Biochemist: The target is the crossover junction endodeoxyribonuclease RuvC from Chloroflexota, with this sequence: MIGLGNKMRILGVDPGTKILGYCVIDQNNEALQCLTWGVVKGGPSKEVANRLGILYSGLHDIIEEWKPDVLAIEEPFVAPTRGAKSAVTVSQAQSIALLLAVQNEMSIYRYAPTNVKSTVANYGAGSKLQVQHSVRVLLGLGEEEMSEDASDAIAIALCHIYQTRYRQLVERN

The starting design is a 76-residue minibinder: SLEQAIINREMAKTLEIQVALQPKAKARQKIVDLAEPLLDHAREIHAEEPSPETAQVVRDLERIFEAIKETNRRLN

A model of the two together, with the target as the first chain:
């Protein structure tokens, strides 16, 4: 395979049936460029199946437009906090991303929330507000409005990038 | 852990690229402000688990952080 071995396009996904966060990041050697970020909203339906259909269509369009090589996605975690997502519905939204990645021959990498936090959000207060600050600085983003779901998706993609760099460095030994 | 110190070094390399590309002085200062904790954390890792490898990561981070600050000063 003719590889542009120093180039990789990562789709980061923060799964949810009501709101799915996404980003697309180009890695060219050491340089990172966030090409796009946002959310796919599952819509107002109380039926999870209808929301999953909307998420599928939205994520399909993003993949067709940007043609990423890698899916980086966060593993489901049920937190005992207010607003915690159900593990079932988060797993259903994750399944949409996984299916699309397989259909588009993307490599799939999954990250625990604690690994994402320790890699990207560990500097500062450790809150989700600090996640947004760190990702803006790392990617040279301005003051554009950014939802927590989008910044979390960016953090997941960055976690993939830095964890992969670490693994490659230790494999040289 | 050594893993986190190595990851901190990789993040600092990203910041070194970003500071050189950033035209706004306030934004460059935010890059300096994020880079400093990466070095501080690696120093803590080395202090808790001393090794030639963590020592080398700290030295690399010290060099990268100085380069980030120098680029910021030069562009200001």
């Amino acid at each position: 395979m003719i590889g542009l071995g120093n180039k990789m396009r990562i789709l980061g996904v923060d799964p949810g049936t009501k709101i799915l966060g996404y980003c697309v990041i180009d890695q060219n050697n050491e340089a990172l460029q966030c090409l796009t970020w946002g959310v796919v909203k599952g819509g107002p339906s109380k039926e999870v199946a209808n929301r999953l259909g909307i998420l599928y269509s939205g994520l399909h369009d993003i993949i067709e437009e940007w043609k990423p090589d890698v899916l980086a996605i966060e593993e489901p975690f049920v937190a005992p906090t207010r607003g915690a997502k159900s593990a079932v519905t988060v797993s259903q939204a994750q399944s949409i991303a996984l299916l699309l990645a397989v259909q588009n021959e993307m490599s799939i990498y999954r990250y625990a929330p604690t690994n994402v936090k320790s890699t990207v959000a560990n500097y500062g207060a450790g809150s989700k507000l600090q996640v947004q600050h760190s990702v803006r600085v790392l990617l040279g983003l301005g003051e554009e409005e950014m939802s927590e779901d989008a910044s979390d998706a960016i953090a997941i993609a960055l976690c993939h990038i830095y964890q992969t760099r670490y693994r490659q460095l230790v494999e040289r030994n | 852990s050594l893993e986190q110190a190595i990851i901190n070094r990789e993040m600092a390399k990203t910041l070194e690229i970003q500071v050189a590309l950033q035209p706004k002085a306030k934004a460059r200062q935010k890059i300096v402000d994020l880079a400093e904790p990466l070095l501080d954390h690696a120093r803590e890792i080395h202090a808790e688990e001393p090794s030639p490898e963590t020592a080398q990561v700290v030295r690399d981070l010290e060099r990268i952080f100085e380069a980030i600050k120098e680029t910021n000063r030069r562009l200001n």

Where does it sit?

Structural biologist: Its first two helices cover a largely helical patch of RuvC. On helix 1, I6 and I7 rest on target Y166, M11 touches target Y123, L138 and Y162, and L15 meets target V137 and L138. Helix 2 sets I31 and L34 against that same valine, and P37, L38 and H41 against Y123, a loop residue. These structures are computed, as is every verdict on whether a change strengthens, weakens or maintains binding; none is measured.

Biochemist: The first step pairs Q4L in helix 1 with L34V in helix 2. What happens?

Structural biologist: The pair is predicted to be tolerated, with no real gain, so the start remains the working design. Leucine cannot make Q4's hydrogen bonds to target Y123 and the S118 backbone, and simply leans on S118. V34 keeps the contact with target V137 and adds H133.

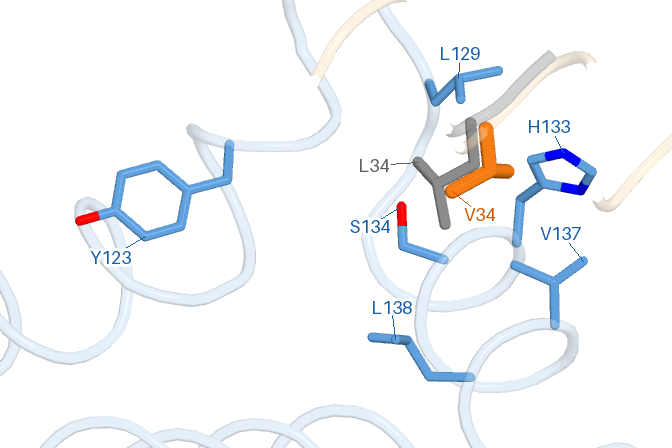
L34V near target Y123, H133, V137 and L138, with the old side chain gray, the new one orange and target residues blue. In every panel, a dashed line is a polar contact in that particular model; the text follows the consensus of the predictions, so the two can differ.

Biochemist: What about H41N, further along helix 2?

Structural biologist: Predicted affinity holds about level, and H41 stays. Asparagine still lies against target Y123, although the binder's Q4 loses its hydrogen bond to that tyrosine and N8 stops packing on it.

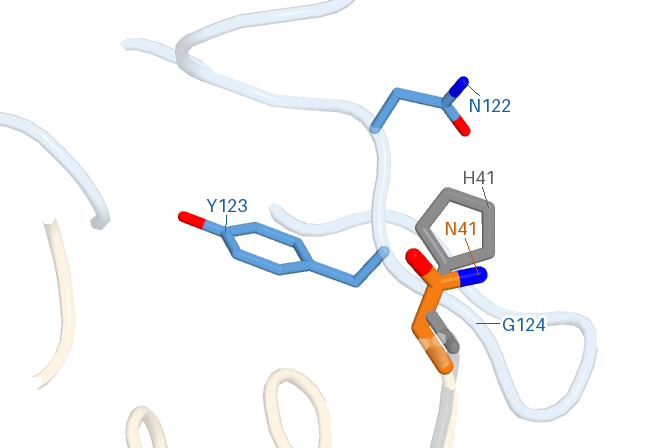
H41N beside target N122, Y123 and G124.

Biochemist: And E3R, a charge reversal near the start of helix 1?

Structural biologist: That is superior by the score and becomes the working design. Glutamate only rested on target Y166; arginine does so too and hydrogen-bonds to target Q163, plausibly because it is longer and can donate hydrogen bonds. Elsewhere the binder's L34 reaches target Y123, and H41 touches G124 and bonds to the Y123 backbone, while Q4 and N8 each give up a contact with Y123. The benefit may therefore not be purely local.

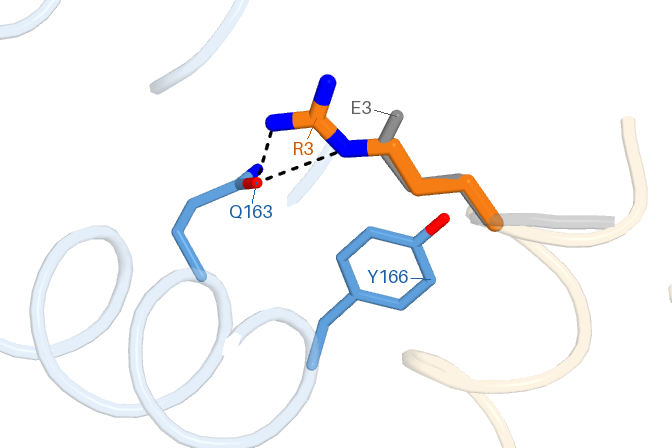
E3R with target Q163 and Y166.

Biochemist: What does P37M do in helix 2?

Structural biologist: It leaves predicted affinity essentially unchanged and is not kept. Proline now only grazes target Y123 and S127, whereas methionine settles against Y123, G124 and L129. But the binder's H41 loses its new backbone bond and its G124 contact, which may offset the gain.

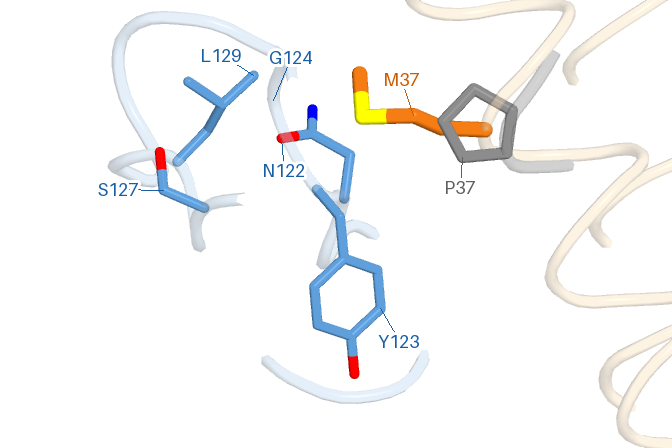
P37M near target Y123, G124, S127 and L129.

Biochemist: Next come Q18R in helix 1 and K30D in helix 2.

Structural biologist: Predicted affinity rises, and both enter the working design. Q18 hydrogen-bonded to the backbone of target L138. R18 extends that bonding to the backbones of L32 and L139 and also packs on G140; a guanidinium group is well suited to bridging carbonyl oxygens. D30 rests on target H133, which lysine was only brushing, while the salt bridge from binder E10 to target R165 disappears. The arginine is a tempting explanation, but neither mutation is tested alone.

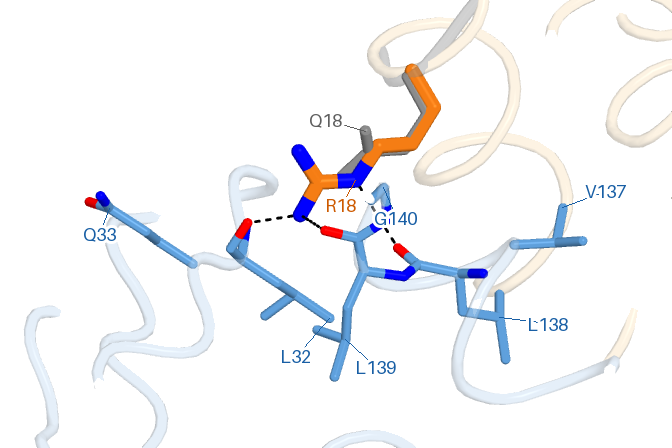
Q18R among target L32, L138, L139 and G140.

Biochemist: How does E44K, also in helix 2, fare?

Structural biologist: It is predicted to be severely damaging and is discarded. E44 has no lasting contact with the target, yet with lysine there the complex can no longer be modelled with confidence. The contacts do not explain this.

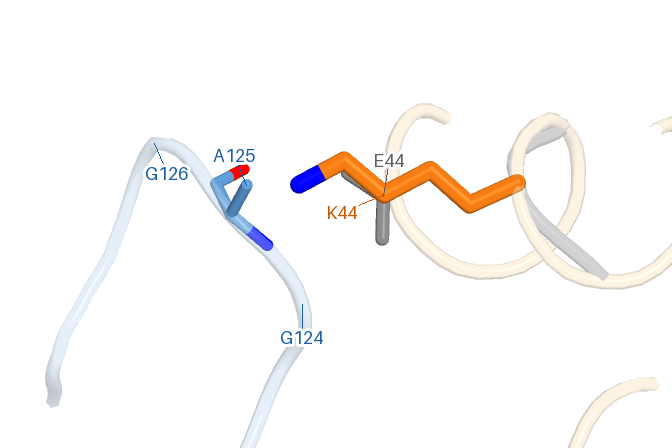
E44K overlaid on the earlier design's pose, near target G124, A125 and G126.

Biochemist: Suppose helix 1 takes Q4T and R18I together.

Structural biologist: Predicted affinity falls steeply, so neither is retained. No reliable binding arrangement emerges. Q4 was bonded to the backbone of target S118, which shorter threonine might not reach, and isoleucine's side chain can make none of R18's hydrogen bonds. Since leucine at 4 was tolerated in the first step, I suspect position 18 more, without proof.

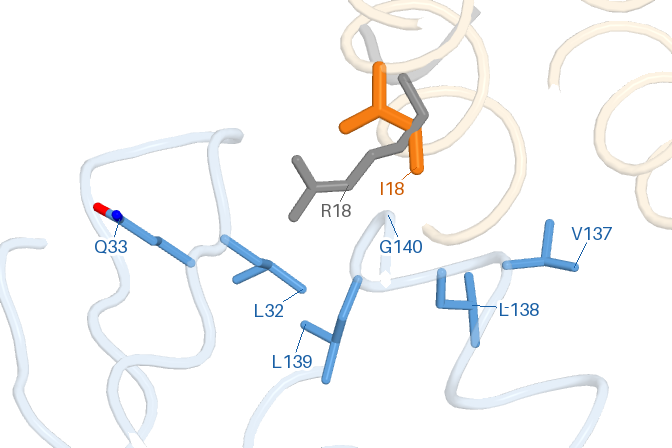
R18I placed on the earlier design's pose, with target L32, L138, L139 and G140.

Biochemist: And M11S combined with L34V?

Structural biologist: Far inferior by the score, and the working design stands. The binder has no dependable placement. M11 spanned target Y123, L138 and Y162, and L34 by now touched Y123, L129, V137 and L138, so both mutations shrink side chains in the hydrophobic centre. L34V was tolerated in an earlier setting, which hints that small, polar serine is the greater problem.

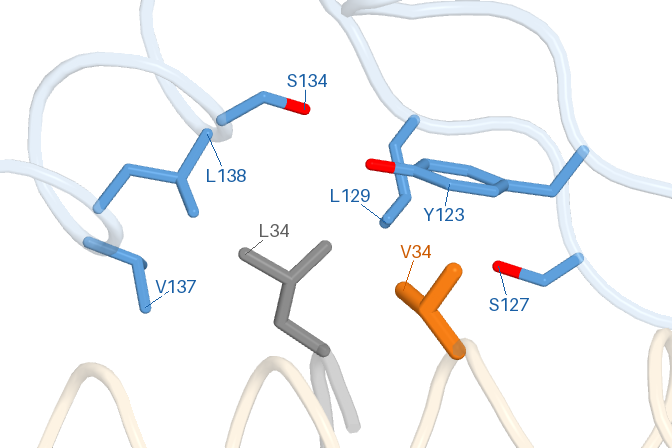
L34V superimposed on the earlier design's pose, amid target Y123, L129, V137 and L138.

Biochemist: What of I17P with R18Q, neighbours in helix 1?

Structural biologist: They are predicted to be very damaging and are dropped. I17 lay against target E30 and R18 held the target backbone, but the variant yields no trustworthy complex. Glutamine at 18 supported an interface in the starting design, so the proline, which lacks the amide hydrogen a helix relies on, is the likelier cause.

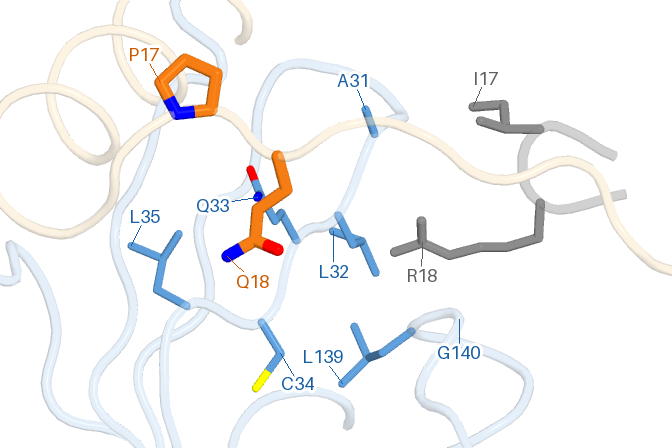
I17P and R18Q mapped onto the earlier design's pose, near target A31, L32, L139 and G140.

Biochemist: Then L15F and L34N, one in each helix?

Structural biologist: Predicted affinity falls sharply, and both leucines stay. They shared target V137 and L138, and once they are replaced the docking becomes uncertain. Phenylalanine may crowd that spot, while asparagine brings a polar amide to a greasy surface. Either could be responsible.

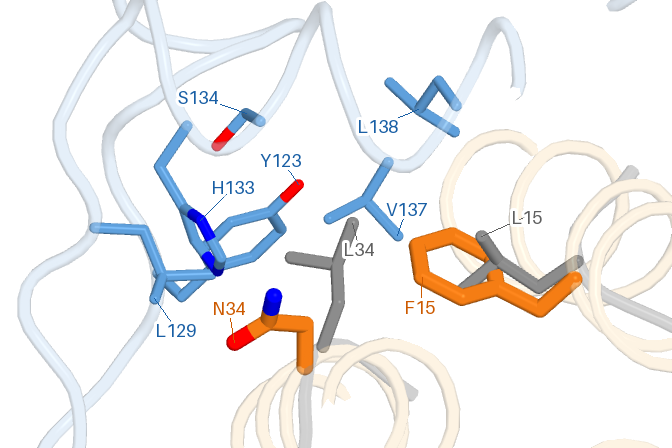
L15F and L34N set on the earlier design's pose, around target Y123, L129, V137 and L138.

Biochemist: How do L15I and I17V compare with the working design?

Structural biologist: They are much inferior by the score and are not adopted. I15 only skims target V137 and L138, where leucine packed properly, and V17 has no steady contact in place of isoleucine's with target E30. Binder I7 picks up target Q163, evidently without compensating. Shape seems to matter as well as hydrophobicity: isoleucine branches closer to the backbone than leucine, and valine is shorter than isoleucine.

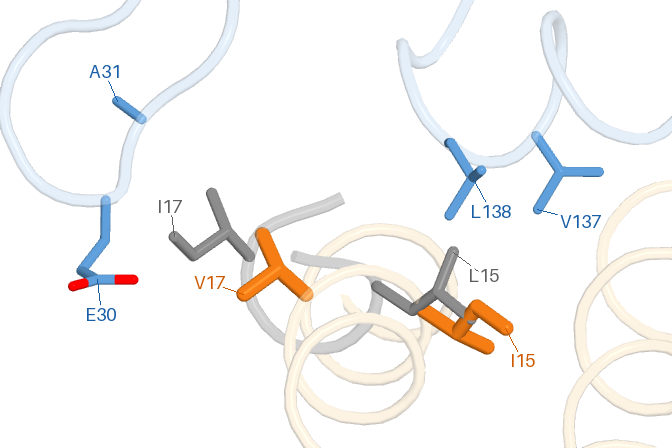
L15I and I17V facing target E30, A31, V137 and L138.

Biochemist: What follows from R3Q plus L15G?

Structural biologist: A large fall in predicted affinity, so both are left behind. No convincing complex is found. R3 engaged target Q163 and Y166, which glutamine might still manage, but glycine removes the side chain that covered target V137 and L138 and tends to loosen a helix. Every variant that replaces L15 fares badly, though each carries a second mutation.

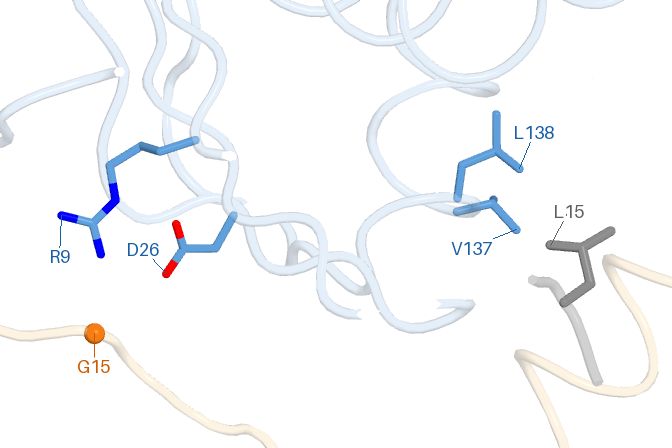
L15G drawn on the earlier design's pose, by target V137 and L138.

Biochemist: Back on helix 2, how about P37L?

Structural biologist: It is predicted to be tolerated, no more, and proline remains. Leucine exchanges faint contacts with target Y123 and S127 for packing on L129. That additional hydrophobic contact apparently earns little by itself.

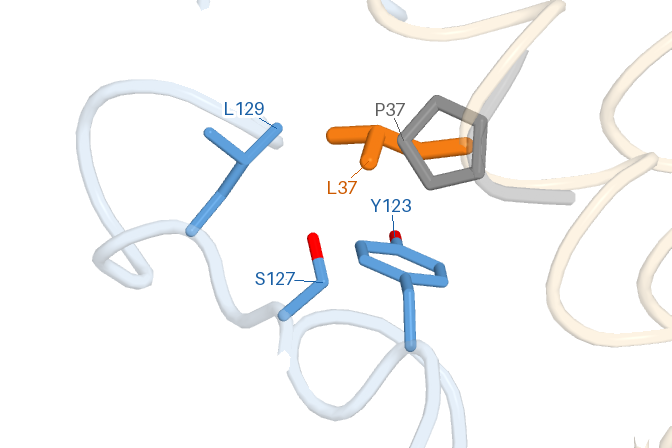
P37L alongside target Y123, S127 and L129.

Biochemist: And K13S in helix 1 with L38Y in helix 2?

Structural biologist: This combination is predicted to be highly damaging and goes no further. The binder cannot be positioned reliably. K13 scarcely reached target E30, whereas L38 sat against target Y123, where a bulkier tyrosine may not fit. Serine also favors helices less than lysine does, so the blame cannot be assigned.

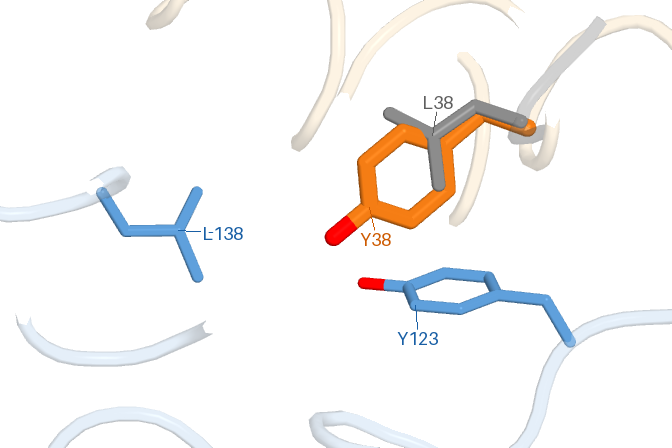
L38Y laid over the earlier design's pose, next to target Y123 and L138.

Biochemist: What happens with R3K and P37M together?

Structural biologist: They are predicted to be advantageous, and both join the working design. Lysine preserves arginine's hydrogen bond to target Q163 and its packing on Y166. M37 lies against target Y123, S127 and L129, a surface proline hardly used. Binder E10 recovers its salt bridge with target R165, while L34 lets go of L129. P37M alone made little difference in an earlier background, so the gain could come from lysine, the combination or the changed setting.

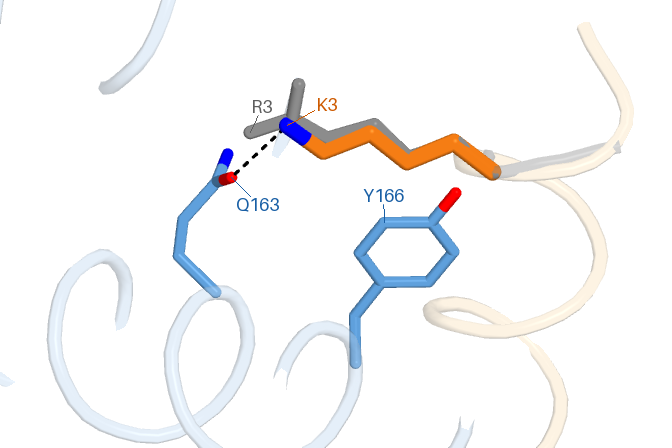
R3K next to target Q163 and Y166.

Biochemist: And I17L, in helix 1?

Structural biologist: Predicted affinity hardly moves, so isoleucine is retained. Leucine keeps the contact with target E30 and adds A31, while binder R18 stops packing on target L138. It looks like an even trade.

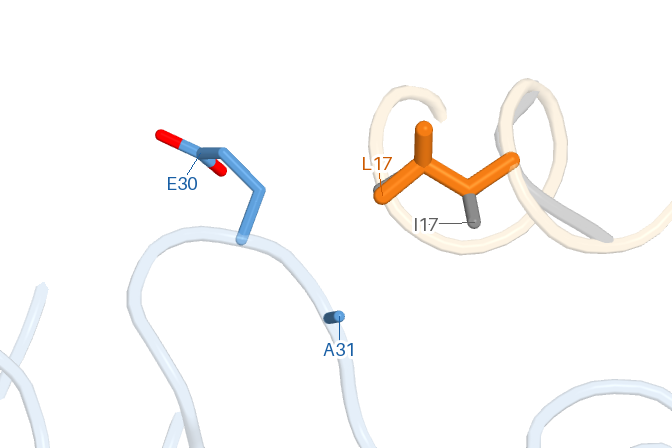
I17L against target E30 and A31.

Biochemist: Which design comes out best overall?

Structural biologist: The one carrying E3K, Q18R, K30D and P37M. It is far superior to the start by the score, and its interface is predicted with confidence. Its sequence is: SLKQAIINREMAKTLEIRVALQPKAKARQDIVDLAEMLLDHAREIHAEEPSPETAQVVRDLERIFEAIKETNRRLN

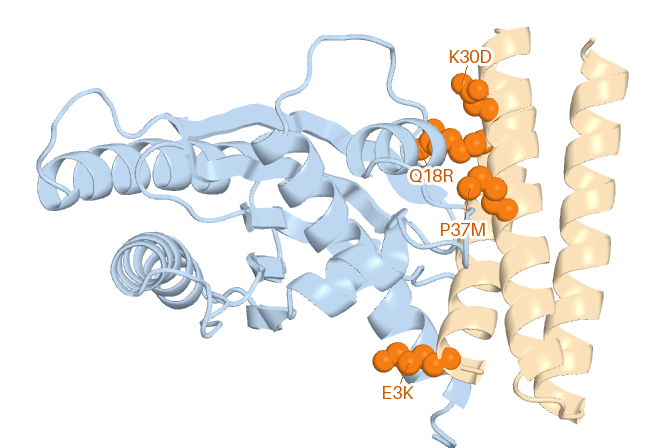
The final complex, with the target pale blue, the binder pale orange and side chains that differ from the start as orange spheres.

Biochemist: So what does this target want from a binder?

Structural biologist: The predictions favor a close-fitting hydrophobic centre: binder M11, L15, I31, L34 and L38 over target Y123, V137 and L138, with I6 and I7 on Y166. Around it they favor long, positively charged hydrogen-bond donors, lysine or arginine at 3 for target Q163 and arginine at 18 for the backbone of L32, L138 and L139, the latter gained together with D30. Binder E10 pairs with target R165, and T14 bonds to Y162. There is some latitude at the margins: position 17 takes isoleucine or leucine, 41 histidine or asparagine, and 37 proline, leucine or methionine, with methionine in the best design.

The predictions disfavor lysine at 44, for unexplained reasons. From paired mutations, and so less certainly, they also argue against small or polar side chains in the centre, reshaping L15, enlarging L38, a hydrophobic residue at 18 and proline within helix 1.